# Tuning a nanobody against a bacterial Dabb family protein

The target was a bacterial Dabb family protein: MFVHIFAFKWNDGATAAHIAAAKAAVVAFKDTCPGLVDVFIGENVSANSPGYTTSAAMLFTDRAAYDAYVVHPDHQALLGWLVPLIDPLEIDFEA

The starting nanobody, numbered sequentially rather than by an antibody scheme, was: QVKLEESGGGLVQAGRSLRLSCAASEHTFSSYAMGWFRQAPGKERESVAVISRSGSGTSYADSVKGRFTISRDNAKKTLYLQMNSLKPEDTAVYYCAAFEAFKPEPASWGQGTQVTVSS

Here is the predicted structure of the unmutated complex.
């Protein structure tokens, strides 16, 4: 299993609609990405990661499924608007 | 353009339940991810819950987890929000919104329905 974890700091230009759109996009990959076993996205409640208010975990069957997600046209479309609005942190590992 | 209309709001005692509905006007309802938002007086609009096109993926605001359930019926072109164990803090105008796939802004918003929770 390949585990893709990320969290976002949201820049001043981000609205509640942007945050909801990112959550909606991330959960939508369950419908479109082969090998995505499960996905979780929500509010980060940790006291030890200040500013990273949105956090997620995506569980892929293997590294190849993750690699296909990285280049997926829908993922590229999401990144086109999301990246300017965030400072991301990513944690990836094979389990 | 999809038209959305919320219903089911009202005045309710704390601890009770309400079910909100959002009816869509278009056959393309099943192509949209959907969300519920709320806005309390003097506060900014906030996301409550989102649901994928098929209903297979959901995400909730921390303040409503375990109490609220988002669901959809694509055949009826209807989005739902079941609100259990209501608190005075849940008092707000509730809006539904439709998201085109992977776009940053909702394609449309409903007009809103008032939910008032008395203690």
């Amino acid at each position: 299993m390949f585990v893709h974890i990320f969290a976002f700091k949201w820049n001043d230009g981000a609205t509640a609609a942007h945050i909801a759109a990112a959550k909606a996009a991330v959960v939508a990959f369950k419908d479109t990405c082969p090998g995505l076993v499960d996905v979780f996205i929500g509010e980060n409640v940790s006291a030890n990661s200040p500013g990273y208010t949105t956090s997620a975990a995506m569980l892929f069957t293997d590294r190849a499924a993750y690699d296909a997600y990285v280049v997926h046209p829908d993922h590229q479309a999401l990144l086109g608007w999301l990246v300017p609005l965030i400072d991301p942190l990513e944690i990836d590992f094979e389990a | 353009q999809v038209k959305l209309e919320e219903s089911g709001g009202g005045l309710v005692q704390a601890g009770r339940s309400l079910r909100l509905s959002c009816a869509a006007s278009e056959h393309t309802f099943s192509s949209y991810a959907m969300g519920w938002f709320r806005q309390a007086p003097g506060k900014e609009r906030e996301s409550v819950a989102v649901i994928s096109r098929s209903g297979s993926g959901t995400s909730y605001a921390d303040s409503v987890k375990g109490r609220f359930t988002i669901s959809r019926d694509n055949a009826k072109k209807t989005l739902y929000l079941q609100m259990n164990s209501l608190k005075p803090e849940d008092t707000a105008v509730y809006y539904c919104a439709a998201f085109e796939a992977f776009k940053p802004e909702p394609a449309s918003w409903g007009q809103g329905t008032q939910v008032t929770v008395s203690s």

Every structure and every effect on binding described here came from computation, not from an experiment.

## The CDR loops and the target's helices

The first mutant was G57A+F102A. G57 in CDR2 only grazed target V27, while F102 in CDR3 lay against target A25, A28, F29 and D74 and made a backbone hydrogen bond to W81. The variant's predicted affinity rose above that of the start, making it the current lead. A57 now rested on target V27 and K30, and A102 merely brushed A77 and W81. The added methyl at 57 may have filled a gap, but neither mutation was tested alone.

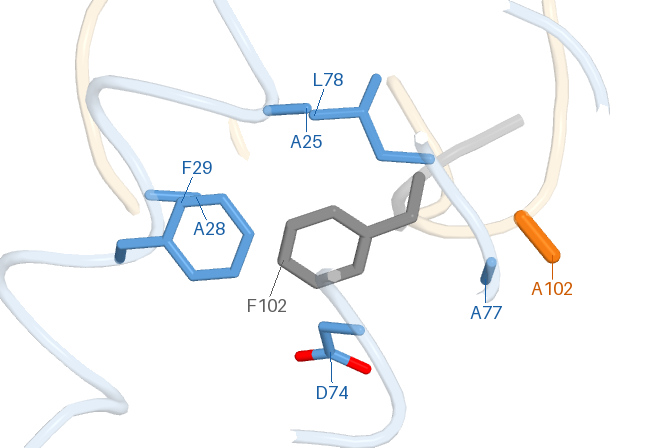
F102A near target A25, A28, F29 and D74, with the old side chain gray, the new one orange and target residues blue. Throughout, dashed lines are the polar contacts of just the one model drawn; some don't hold up in repeat predictions, and the text doesn't count them.

A33G removed a CDR1 methyl group that lightly touched target A24 and A28. It seemed to diminish modelled affinity and was dropped. Glycine made no lasting contact, so the loop probably lost a small hydrophobic foothold, some rigidity, or both.

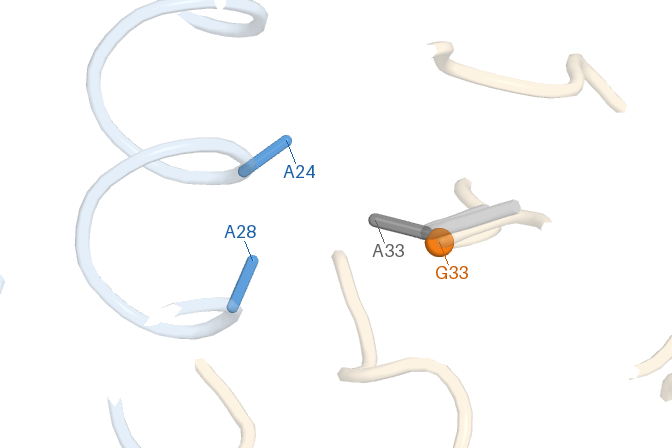
A33G beside target A24 and A28.

A33W+P104Y changed the same alanine along with the CDR3 proline that leaned on target W81. With this pair included, the binder was expected to fall far short of the current lead. No reliable bound arrangement emerged. Either aromatic ring might have been too large for its space.

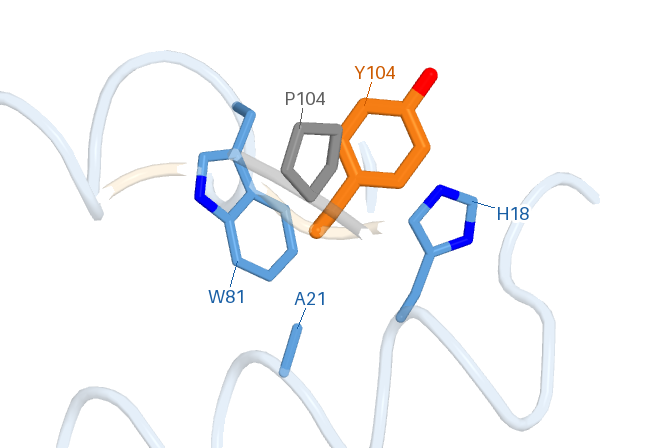
P104Y with target H18, A21 and W81.

## CDR2 between helix and strand

S59L replaced a serine that, in the current lead, touched I41 on a target strand and hydrogen-bonded to its backbone. Predicted affinity sank far below the lead's. The complex could not be modelled with confidence, but leucine's side chain cannot form that hydrogen bond, a plausible cause.

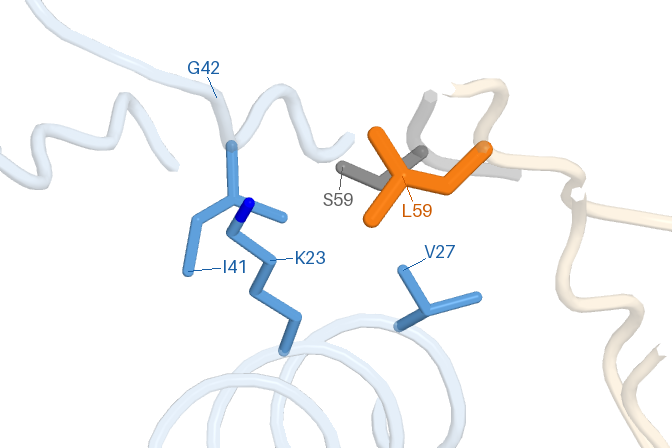
S59L among target K23, V27, I41 and G42.

V50Y+S56Y altered two CDR2 residues: V50 sat against target K23 and A24, and S56 hydrogen-bonded to target D31. The pair appeared to cut computed affinity sharply, and the binder's placement became uncertain. Tyrosine could have crowded the helix at either site, and its hydroxyl reaches much farther out than serine's.

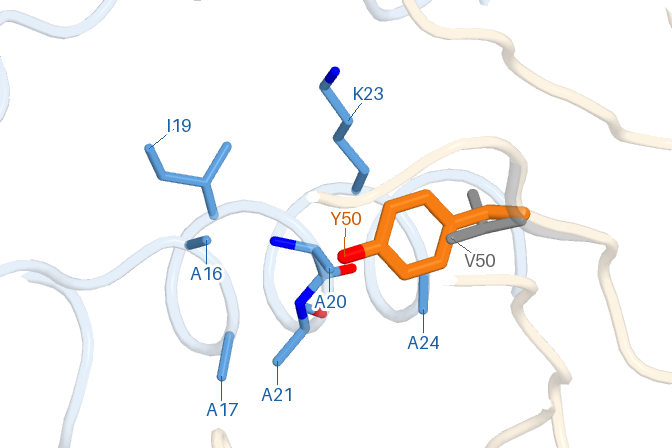
V50Y, laid onto the earlier design's pose, near target A20, K23 and A24.

A57F enlarged the recently added alanine that met target V27 and K30. Carrying it, the binder was predicted to underperform the current lead by a wide margin. It found no convincing position on the target, suggesting that this site had room for a methyl but not a ring.

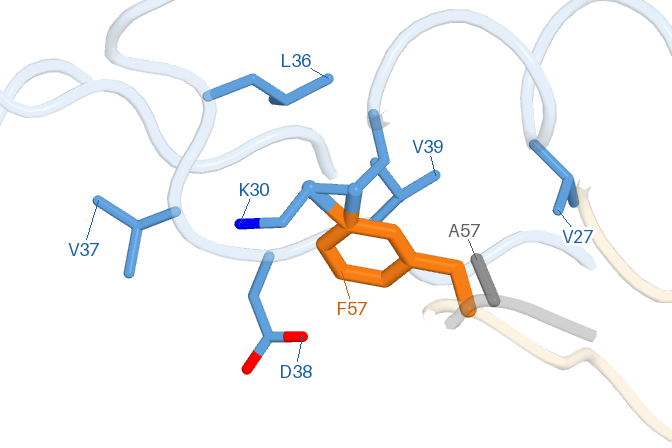
A57F with target V27, K30 and L36 through V39.

S59E returned to the serine bonded to the backbone of target I41. This variant's computed affinity fell below the current lead's. Glutamate still touched I41 and formed a salt bridge with target K23, but the hydrogen bond disappeared, and framework residue D62 lost its hold on target E43. As with leucine, giving up the small hydroxyl side chain was the likely cost, and a salt bridge apparently did not repay it.

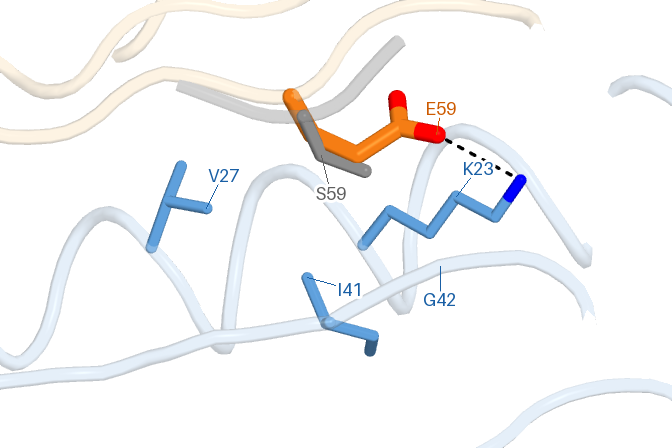
S59E near target K23, V27, I41 and G42.

## Around the target's alanine patch, D31 and W81

A33I+F99L paired the CDR1 alanine near target A24 and A28 with the CDR3 phenylalanine covering target A20, A21 and A24. The combination seemed to weaken predicted binding greatly. I33 made fuller contact with A24 and A28, but L99 kept only A24, and binder V50 lost touch with that residue. Alanines leave a helix face fairly flat, so losing the broad ring may have hurt, though isoleucine could also have wedged the surfaces apart.

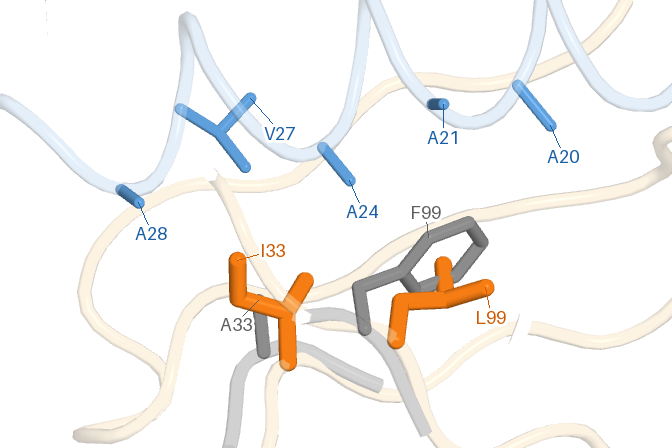
F99L and A33I against target A20, A21, A24, V27 and A28.

In S54K+P104A, the CDR2 serine had bonded to target D31 through both side chain and backbone, and the proline had rested on target W81. With both mutations present, the binder was expected to trail far behind the current lead. K54 kept the backbone bond but lost the side-chain one, while A104 still reached W81. The missing hydroxyl, a looser CDR3, or both could have been responsible.

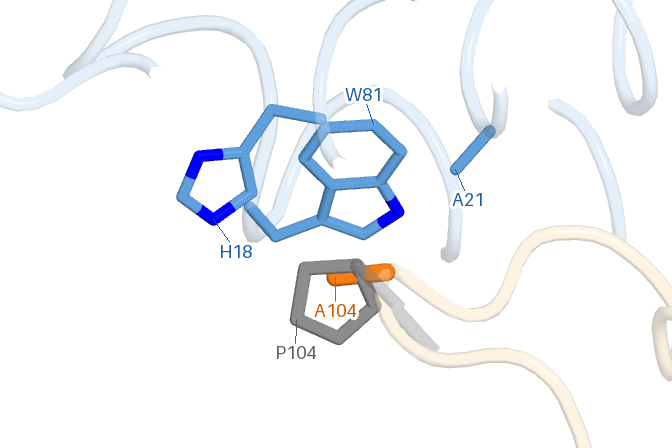
P104A beside target H18, A21 and W81.

K103A+A107V changed two CDR3 residues: K103 skimmed target A21 and W81, and A107 had no regular partner. Predicted affinity stayed about level, and the current lead was kept. Neither new side chain engaged the target more than before. Binder A102 gained contacts with target D74, A77 and L78, to no evident benefit.

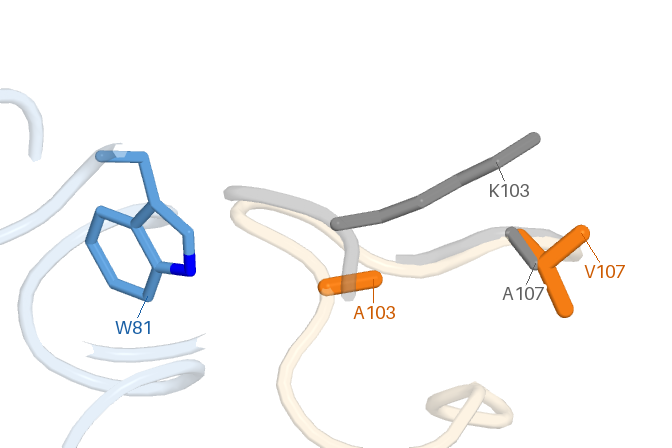
K103A and A107V with target W81.

S52R replaced a CDR2 serine that nestled against target V27 and hydrogen-bonded to D31. It seemed to reduce modelled affinity severely, leaving no trustworthy complex. Although arginine complements aspartate in charge, it was probably too long for a site where serine already reached its partner.

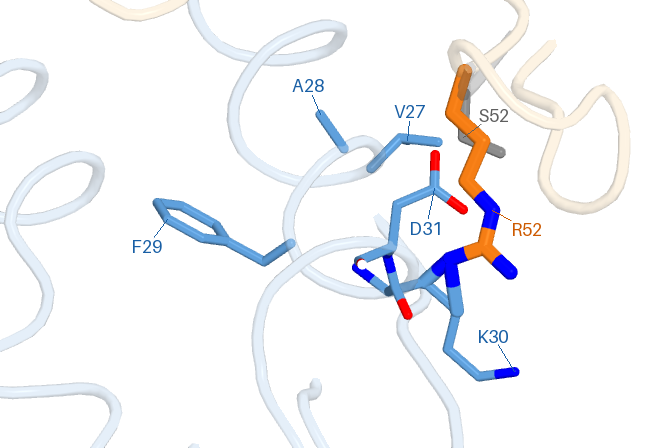
S52R alongside target V27 through D31.

## The loops near target D74 and T32

A101I extended a CDR3 alanine that contacted target D74. With it included, the binder was predicted to outbind the current lead, and the mutation was carried forward. I101 kept D74, reached target A25 and F29, and made a backbone hydrogen bond to W81. The branched hydrophobic side chain seemed to occupy part of the surface that binder F102 had once covered.

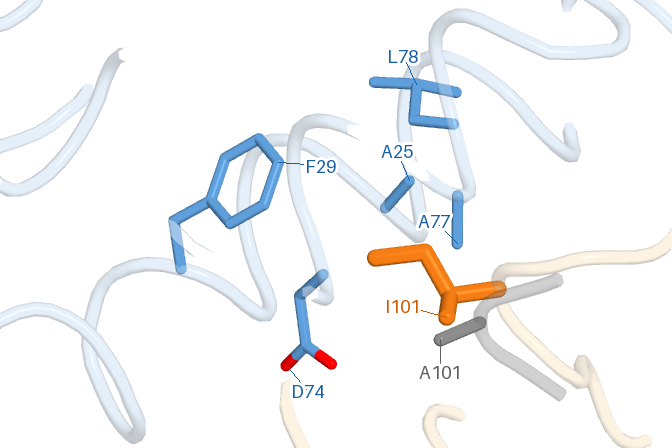
A101I among target A25, F29, D74, A77 and L78.

R53F changed a CDR2 arginine whose only contact was a backbone hydrogen bond to target D31. Computed affinity climbed above the current lead's, and this mutant took its place. F53 preserved the bond and laid its ring against target A28, D31 and T32, while binder I101 traded target F29 for L78. The gain probably came from adding side-chain packing without disturbing the bonds to D31.

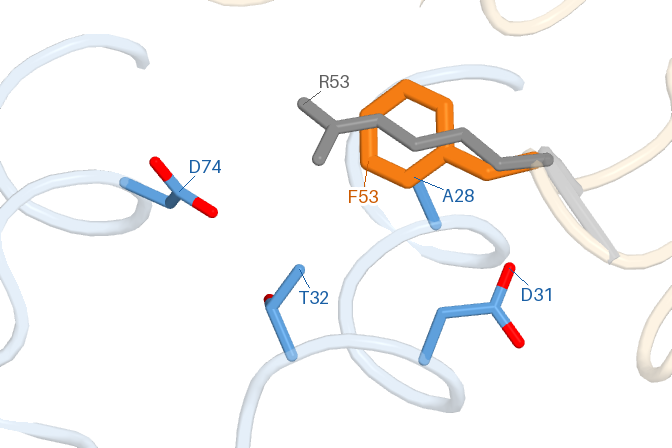
R53F with target A28, D31, T32 and D74.

## The interface rim and the alanine patch

E100V+K103A removed two CDR3 charges. E100 had no persistent target contact, and K103 only brushed target A21 and W81. The pair seemed to leave predicted affinity intact and was not adopted. Binder I101 regained target F29, but both new side chains stayed peripheral, which likely explained the tolerance.

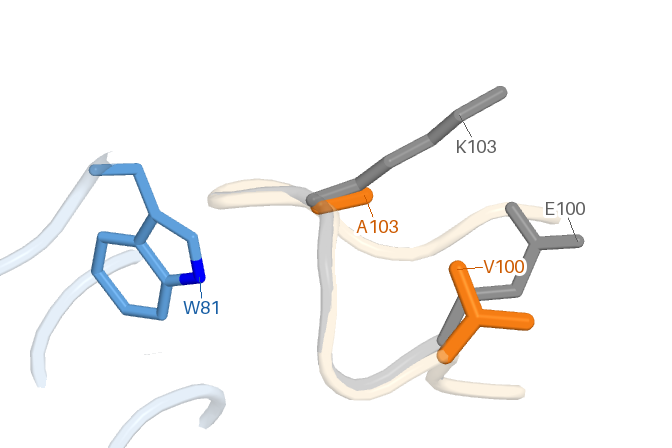
K103A and E100V with target W81.

S31D put a charge on a binder CDR1 position that stood clear of the target. With it, the binder was expected to track the current lead closely, and the lead stayed unchanged. The aspartate also found no partner, presumably lying too far away to matter.

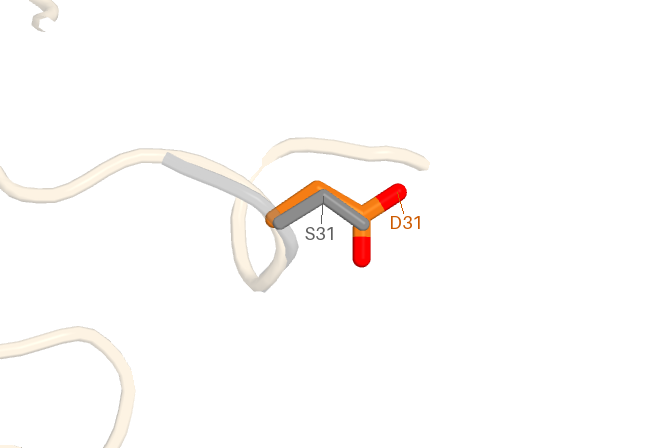
S31D on the binder, with no target residue close enough to be drawn.

F99Y added a hydroxyl to the ring spanning target A20, A21 and A24. The variant's predicted affinity dropped below the current lead's. Tyrosine kept those partners and binder V50 gained target V27, so the contacts did not explain the loss. One possibility was the cost of burying a polar group against alanines.

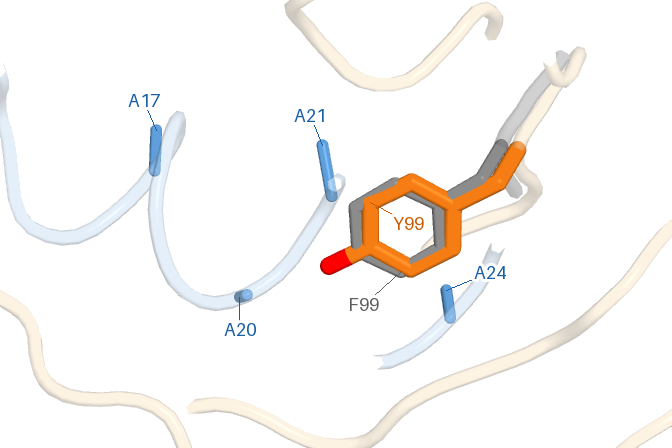
F99Y over target A17, A20, A21 and A24.

## The whole interface

The best design carried R53F+G57A+A101I+F102A and had a confidently modelled interface, with predicted binding far better than the start's.

Its sequence was: QVKLEESGGGLVQAGRSLRLSCAASEHTFSSYAMGWFRQAPGKERESVAVISFSGSATSYADSVKGRFTISRDNAKKTLYLQMNSLKPEDTAVYYCAAFEIAKPEPASWGQGTQVTVSS

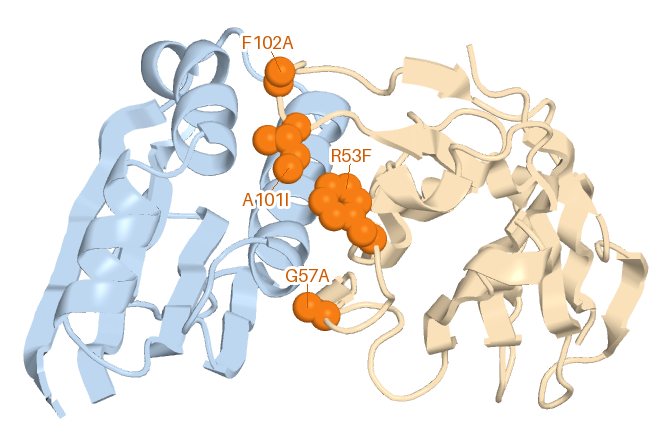
The final complex, with the target pale blue, the binder pale orange and side chains that differ from the start as orange spheres.

The predictions favored small polar side chains where CDR2 made hydrogen bonds: S52, S54 and S56 around target D31, and S59 at the backbone of target I41. Single mutants supported this at 52 and 59, while 54 and 56 were changed only in pairs. Along the helices, they favored hydrophobic groups sized to fit: phenylalanine at binder 53 and 99, isoleucine at 101, and alanine at 33 and 57. Binder V50 and P104 also supplied packing, though neither was tested alone.

The changes to avoid, by these predictions, were bulky groups at the small, close-fitting sites, long charged side chains in place of the bonding serines even near an opposite charge, and a hydroxyl on the ring at 99. Binder positions 31, 100, 103 and 107 tolerated the substitutions tried but offered no predicted gain.